# Designing an antibody Fv against acetone carboxylase subunit gamma

The starting design is an antibody Fv that sits across the strands of acetone carboxylase subunit gamma from a Rhodobacterales bacterium. All structures and binding effects here are computed rather than measured, and they may be mistaken.

Target sequence, possibly one domain of the protein: MTTPCPCQTTPSPDLSPETVAARPPLEITARVDWPERHYTEWELRCTACGRRYRVRDDRAYWKTLYTWEPLDAE

Starting design: VH: QVQLQQSGAELVKPGASVKLSCKASGYNFKRRSFNWVRQRPEQGLEWIGWIRSENGLEQYNEKFKGKATLTTDTSSSTAYMQLSRLTSEDSAVYFCARGKSLFVLYYWGQGTLVTVSA VL: DIVMTQSPATLSVTPGDRVSLSCRASQSVKSSLHWYQQKSHESPRLLIKYRSELHSGIPSRFSGSGSGSDFTLSINSVEPEDVGVYYCQNTKTNPATFGAGTKLELK

Predicted starting complex, target first:
Amino acid sequence: MTTPCPCQTTPSPDLSPETVAARPPLEITARVDWPERHYTEWELRCTACGRRYRVRDDRAYWKTLYTWEPLDAE
Amino acid sequence: QVQLQQSGAELVKPGASVKLSCKASGYNFKRRSFNWVRQRPEQGLEWIGWIRSENGLEQYNEKFKGKATLTTDTSSSTAYMQLSRLTSEDSAVYFCARGKSLFVLYYWGQGTLVTVSA
Amino acid sequence: DIVMTQSPATLSVTPGDRVSLSCRASQSVKSSLHWYQQKSHESPRLLIKYRSELHSGIPSRFSGSGSGSDFTLSINSVEPEDVGVYYCQNTKTNPATFGAGTKLELK
């Protein structure tokens, strides 16, 4: 029986990955920008359990939202 | 099981182009980034670029822009790299590699030897 | 580009030795530092990811340590099958860059 890692609670879609990673346990491990596509993607890793997440922005002209996607566990 | 099967060795003349293939088996072909890496004789590893079939996103090492062009065919689970205007400096082993994150390479193909000779 | 500098270039060892391979980045890569092994005539394989996380199936004699820009791959008791070239890799920034490698060979 294992306790779920706190990192498995999906952050609010209003919070940028930069804001989320300002506090443990998530760390930004990569960031890639496509300025001409108005698109940014981050990868984050949990320093407690090693789980990895892909986050992408969705830039509507009145708001930016962030979509979190767990990457497959090894 | 993830396996990456690359196309066979190429012997080509300077100025030619070649298209290398990397067929993936297993799941999640379109959501994973396929990376390409060059290893020249007596030299280390150089990252060329990656492509993701799901959304057509790609990135290149600036050194390889104009030299390498990456594409995928989702229906055959195959990633491709075309190398253009080949010179002897392009003679190398070329690997495809895939992982669970953008640049970390969990699985490697067997490599394809490209020899550019007059 | 972030330059990854590995030392020594070649390391001659006897089985059972405890060895350390150095990798230094020209600027901080935080934990986005990984290690690969390439045996003669083979493809590279992932050993250590994110500085110190042992990849699945890799023997526990391998370990990674370090911080920010100064990293070490350790083998606590070298075995004959460990002969090969070891590469560190930065994935913090584009382009991902590799060190030139450390060749581990038997005396």

Binder residues are marked VH or VL and numbered sequentially along each chain, not by an antibody scheme. VH Trp50 and VH Leu57 rest against target Trp34, while VH Phe103 meets target Val32. Salt bridges join VH Arg31 to target Glu69, VH Arg52 to target Glu41, and VL Glu53 to target Arg45 and Arg52. Each mutant is compared with the working design, meaning the best so far.

## The VH loops

After the VH S101Q swap, does binding go down?

Result: No, predicted binding stays about level, and the swap is not kept. In CDR-H3, serine grazes target Glu43 and Leu71, while the longer glutamine lies against target Arg52. New bonds form to the target's tail, but VH Phe103 leaves target Val32 and VH Tyr106 loses its hydrogen bond to target Arg52. These changes may cancel.

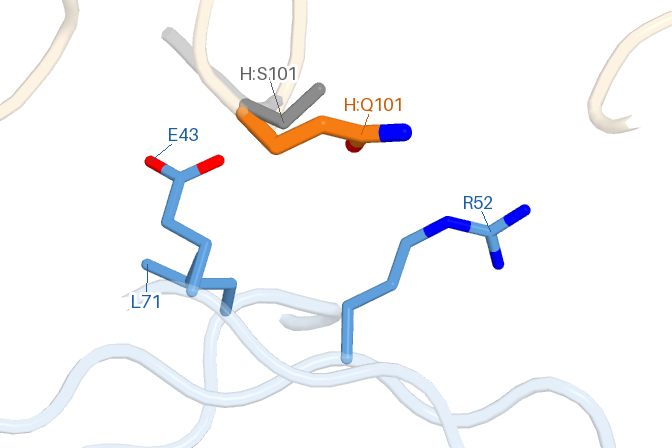
VH S101Q, with the old side chain in gray, the new one in orange, and target Glu43, Arg52 and Leu71 in blue. Throughout, dashed lines are the polar contacts of just the one model drawn; a bond that most other predictions lack is treated as absent in the text.

Does VH N55Y leave binding intact?

Result: Yes, predicted binding is essentially unchanged, and asparagine stays. This CDR-H2 residue only brushes target Arg37 and Tyr39. Tyrosine forms a backbone hydrogen bond to target Arg37, but VH Leu57 loses contact with that arginine, so the ring seems to offer little overall.

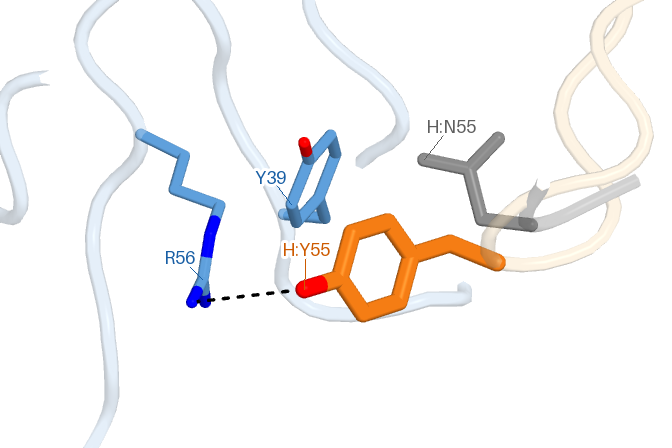
VH N55Y with target Tyr39 and Arg56.

Can you tell me whether VH K100R improves or worsens binding?

Result: Neither; the prediction looks neutral, and lysine stays. In CDR-H3, lysine skims target Leu71 and Asp72. Arginine keeps the positive charge and makes a salt bridge with target Asp72, which may be worth little where water can compete for the charges.

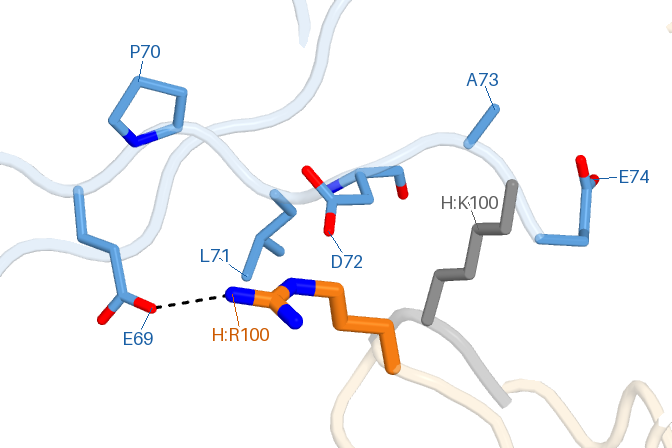
VH K100R beside target residues Glu69 through Glu74.

Does binding drop after the VH V104L swap?

Result: No, predicted binding rises greatly, and this mutant becomes the working design. Neither valine nor leucine at this CDR-H3 position makes lasting contact with the target. Elsewhere, VH Leu102 settles against target Val32, VH Gln59 hydrogen-bonds to the backbone of target Asp33, and the backbones of VL Lys92 and target Arg31 pair up. The larger leucine may help indirectly, by supporting a loop shape that fits the target better.

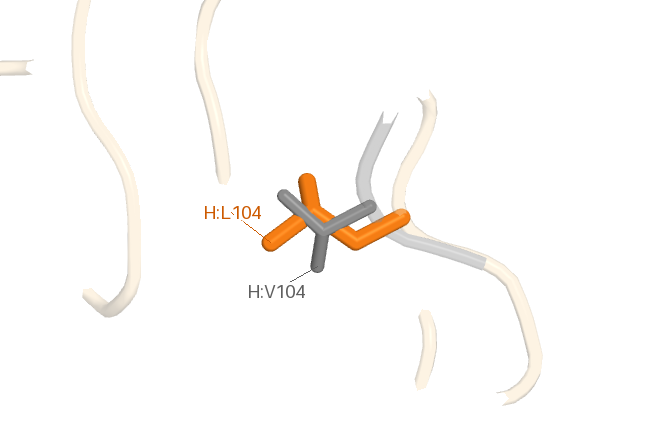
VH V104L, with no target residue near enough to be drawn.

Is binding preserved with VH R32Y?

Result: Yes, and it is predicted to improve, so the swap joins VH V104L in the working design. The CDR-H1 arginine has no persistent target contact, and tyrosine only just reaches target Glu74. VH Lys100, however, gains a salt bridge to target Asp72 and backbone hydrogen bonds to target Arg54 and Glu74, while VH Tyr106 loses its bond to target Arg52. The neutral ring may help CDR-H3 settle beside the acidic tail.

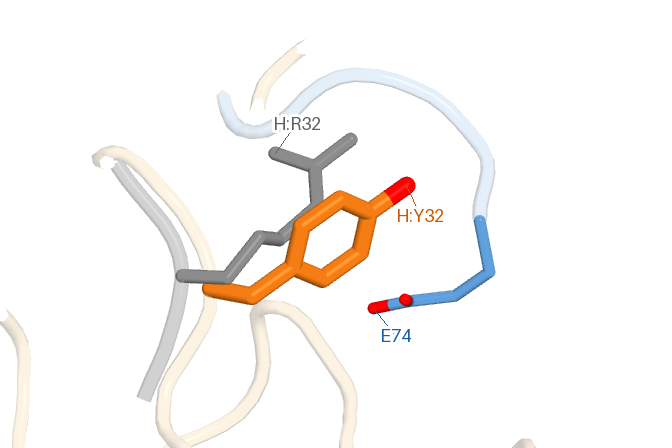
VH R32Y with target Glu74.

On this working design, does VH K100R improve or worsen binding?

Result: Neither; predicted binding is about the same, so lysine remains. Arginine keeps the backbone bond to target Arg54 but trades the links to target Asp72 and Glu74 for a salt bridge with target Glu69. With several acidic partners nearby, either positive side chain seems to serve.

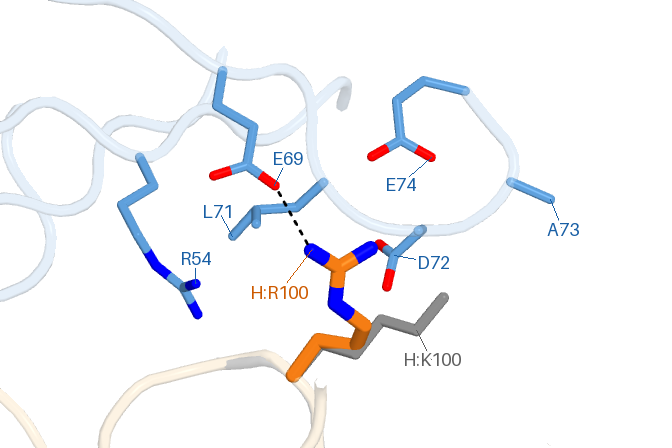
VH K100R with target Arg54, Glu69 and Leu71 through Glu74.

## CDR-H3 and the VL loops

After the VH F103L swap, does binding weaken?

Result: Yes, predicted binding falls sharply, and the swap is dropped. Phenylalanine covers target Ala30 and Val32, whereas leucine finds no stable contact. VH Gln59 also loses its hold on target Asp33 and Trp34. This nonpolar patch appears to need the reach and breadth of the ring.

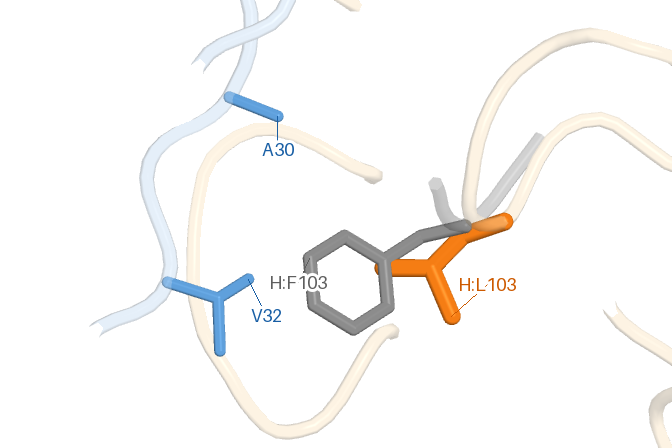
VH F103L with target Ala30 and Val32.

Does VL Y50W leave binding intact?

Result: No, it severely impairs predicted binding, so tyrosine stays. Either ring in CDR-L2 lies against target Thr29, Arg45 and Arg52, but only tyrosine hydrogen-bonds to target Glu43. VH Ser101 also loses its bond to that glutamate, suggesting that the bulkier tryptophan disrupts a polar network shared by both chains.

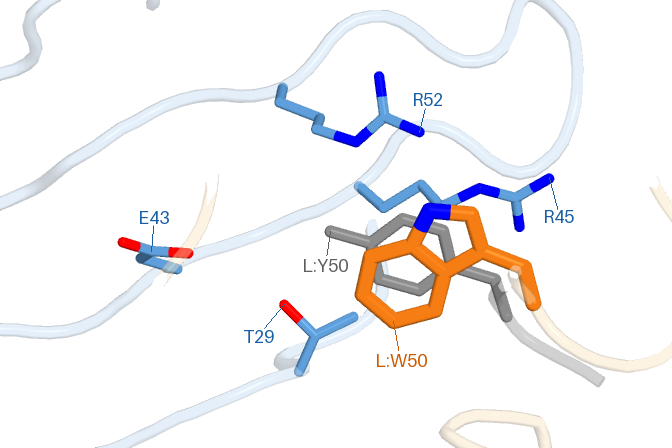
VL Y50W with target Thr29, Glu43, Arg45 and Arg52.

Can you tell me whether VH G99K helps or harms binding?

Result: It harms predicted binding greatly and is not kept. Glycine lightly touches target Glu74, but the lysine mutant cannot be placed reliably on the target, so contacts cannot explain the loss. CDR-H3 may need glycine's small size or backbone freedom here.

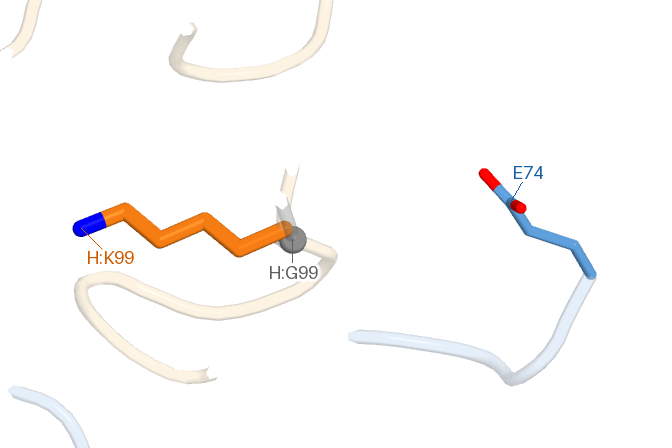
VH G99K with target Glu74.

Does binding go down after the VH L102W swap?

Result: Yes, steeply in the prediction, and leucine stays. Leucine fits against target Ala30, Val32 and Glu41 and makes a backbone hydrogen bond to target Glu43. Tryptophan spreads onto target Trp42 and Arg54 as well, but that bond disappears, and CDR-H2 loses contacts with target Val32, Trp34 and Tyr39. The extra bulk probably pushes neighboring parts of the interface apart.

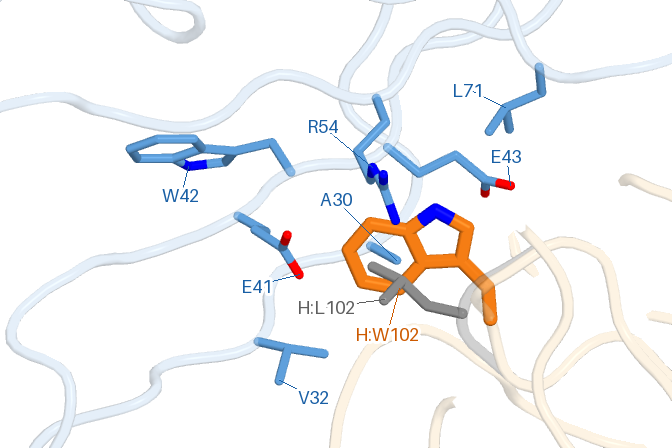
VH L102W with target Ala30, Val32, Glu41, Trp42, Glu43 and Arg54.

Does binding hold up with VL N94M?

Result: No, it is predicted to be far weaker, and the swap is set aside. The CDR-L3 asparagine grazes target Arg31 and Val32, while methionine makes no consistent contact. VH Lys100 loses its backbone bonds to target Arg54 and Glu74, and VH Ser101 its bond to target Glu43. The local contacts explain little, so the harm may be indirect.

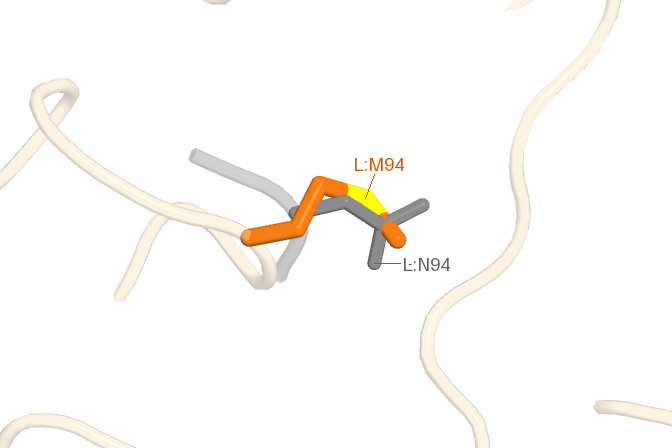
VL N94M, with no target residue close enough to be shown.

## CDR-H2 and neighboring CDR-H3

Does VH R52L improve or worsen binding?

Result: It worsens predicted binding by a wide margin, so arginine remains. This CDR-H2 arginine forms a salt bridge with target Glu41, despite lying near the positive target Arg54. Leucine cannot pair with the acid, which is a plausible cause, although the mutant's placement is too uncertain to confirm it.

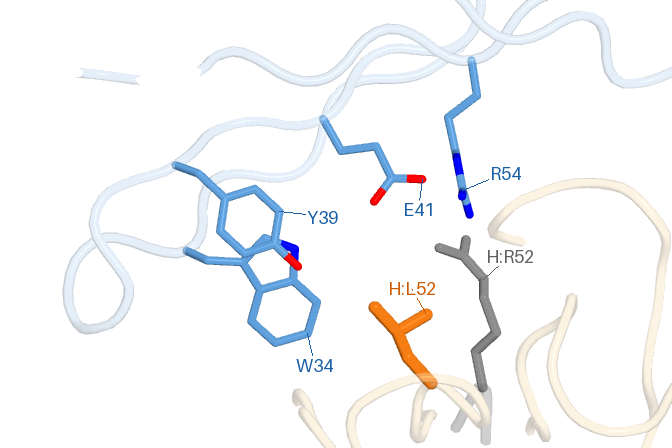
VH R52L with target Trp34, Tyr39, Glu41 and Arg54.

After VH S101Q on the current working design, does binding fall?

Result: Yes, predicted binding falls a long way, and serine stays. Serine now hydrogen-bonds to target Glu43 and Arg52, whereas glutamine merely leans against them. The same swap is neutral in the starting design, where serine lacks these bonds. Its cost therefore seems to depend on what the serine is already doing.

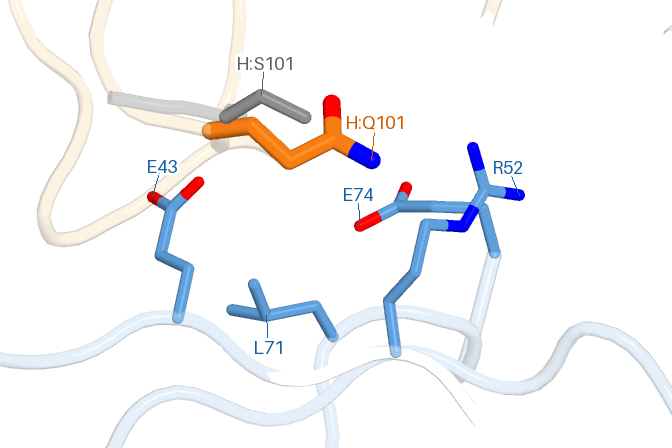
VH S101Q with target Glu43, Arg52, Leu71 and Glu74.

Does VH E58Y leave binding intact?

Result: No, predicted binding suffers heavily, and the swap is discarded. Both residues make the same backbone hydrogen bond from CDR-H2 to target Trp34, so that contact does not explain the loss. VH Arg31 gains a salt bridge to target Asp72 as VH Lys100 loses its own, and VH Gln59 releases target Asp33. This wider rearrangement may be responsible.

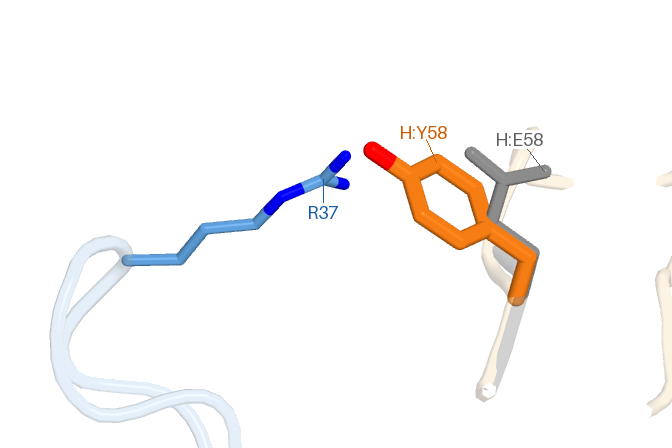
VH E58Y with target Arg37.

Can you tell me whether VH L57I strengthens or weakens binding?

Result: It weakens predicted binding, and leucine stays. In CDR-H2, leucine nestles against target Trp34, Arg37 and Tyr39. Isoleucine keeps the aromatic partners but misses the arginine, probably because it branches closer to the backbone.

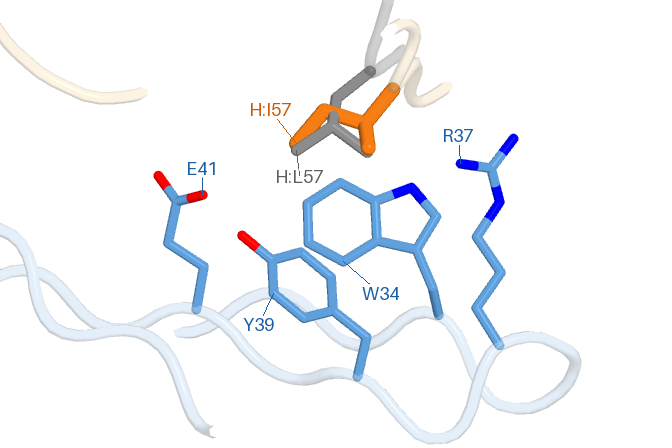
VH L57I with target Trp34, Arg37, Tyr39 and Glu41.

## The whole interface

The best design carries VH V104L and VH R32Y. It is predicted to bind far better than the start, with moderate confidence in the modelled interface.

Final design: VH: QVQLQQSGAELVKPGASVKLSCKASGYNFKRYSFNWVRQRPEQGLEWIGWIRSENGLEQYNEKFKGKATLTTDTSSSTAYMQLSRLTSEDSAVYFCARGKSLFLLYYWGQGTLVTVSA VL: DIVMTQSPATLSVTPGDRVSLSCRASQSVKSSLHWYQQKSHESPRLLIKYRSELHSGIPSRFSGSGSGSDFTLSINSVEPEDVGVYYCQNTKTNPATFGAGTKLELK

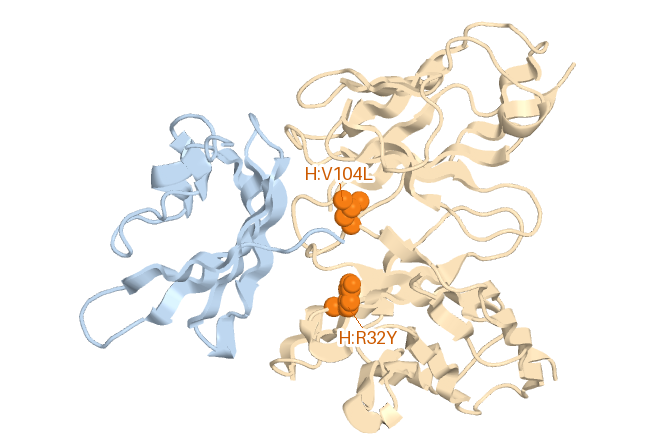
The final complex, with the target in pale blue, the binder in pale orange, and the VH V104L and VH R32Y side chains as orange spheres.

What does this target want from a binder?

The predictions favor closely fitted nonpolar side chains: VH Leu102 and aromatic VH Phe103 over target Ala30 and Val32, with VH Trp50 and VH Leu57 against target Trp34. They favor hydroxyls at VH Ser101 and VL Tyr50 for target Glu43, a positive VH Arg52 opposite target Glu41, and either lysine or arginine at VH position 100 beside the acidic tail. VH Leu104 and VH Tyr32 appear to support these contacts while making little or none themselves.

The predictions argue against adding bulk at VH Gly99, VH Leu102, VL Tyr50 or a hydrogen-bonded VH Ser101. They also disfavor removing the ring of VH Phe103 or the charge of VH Arg52, changing the branching of VH Leu57, and making the VH E58Y or VL N94M swaps. A side chain that touches more of the target is not favored for that alone, since the surrounding contacts seem to matter as much.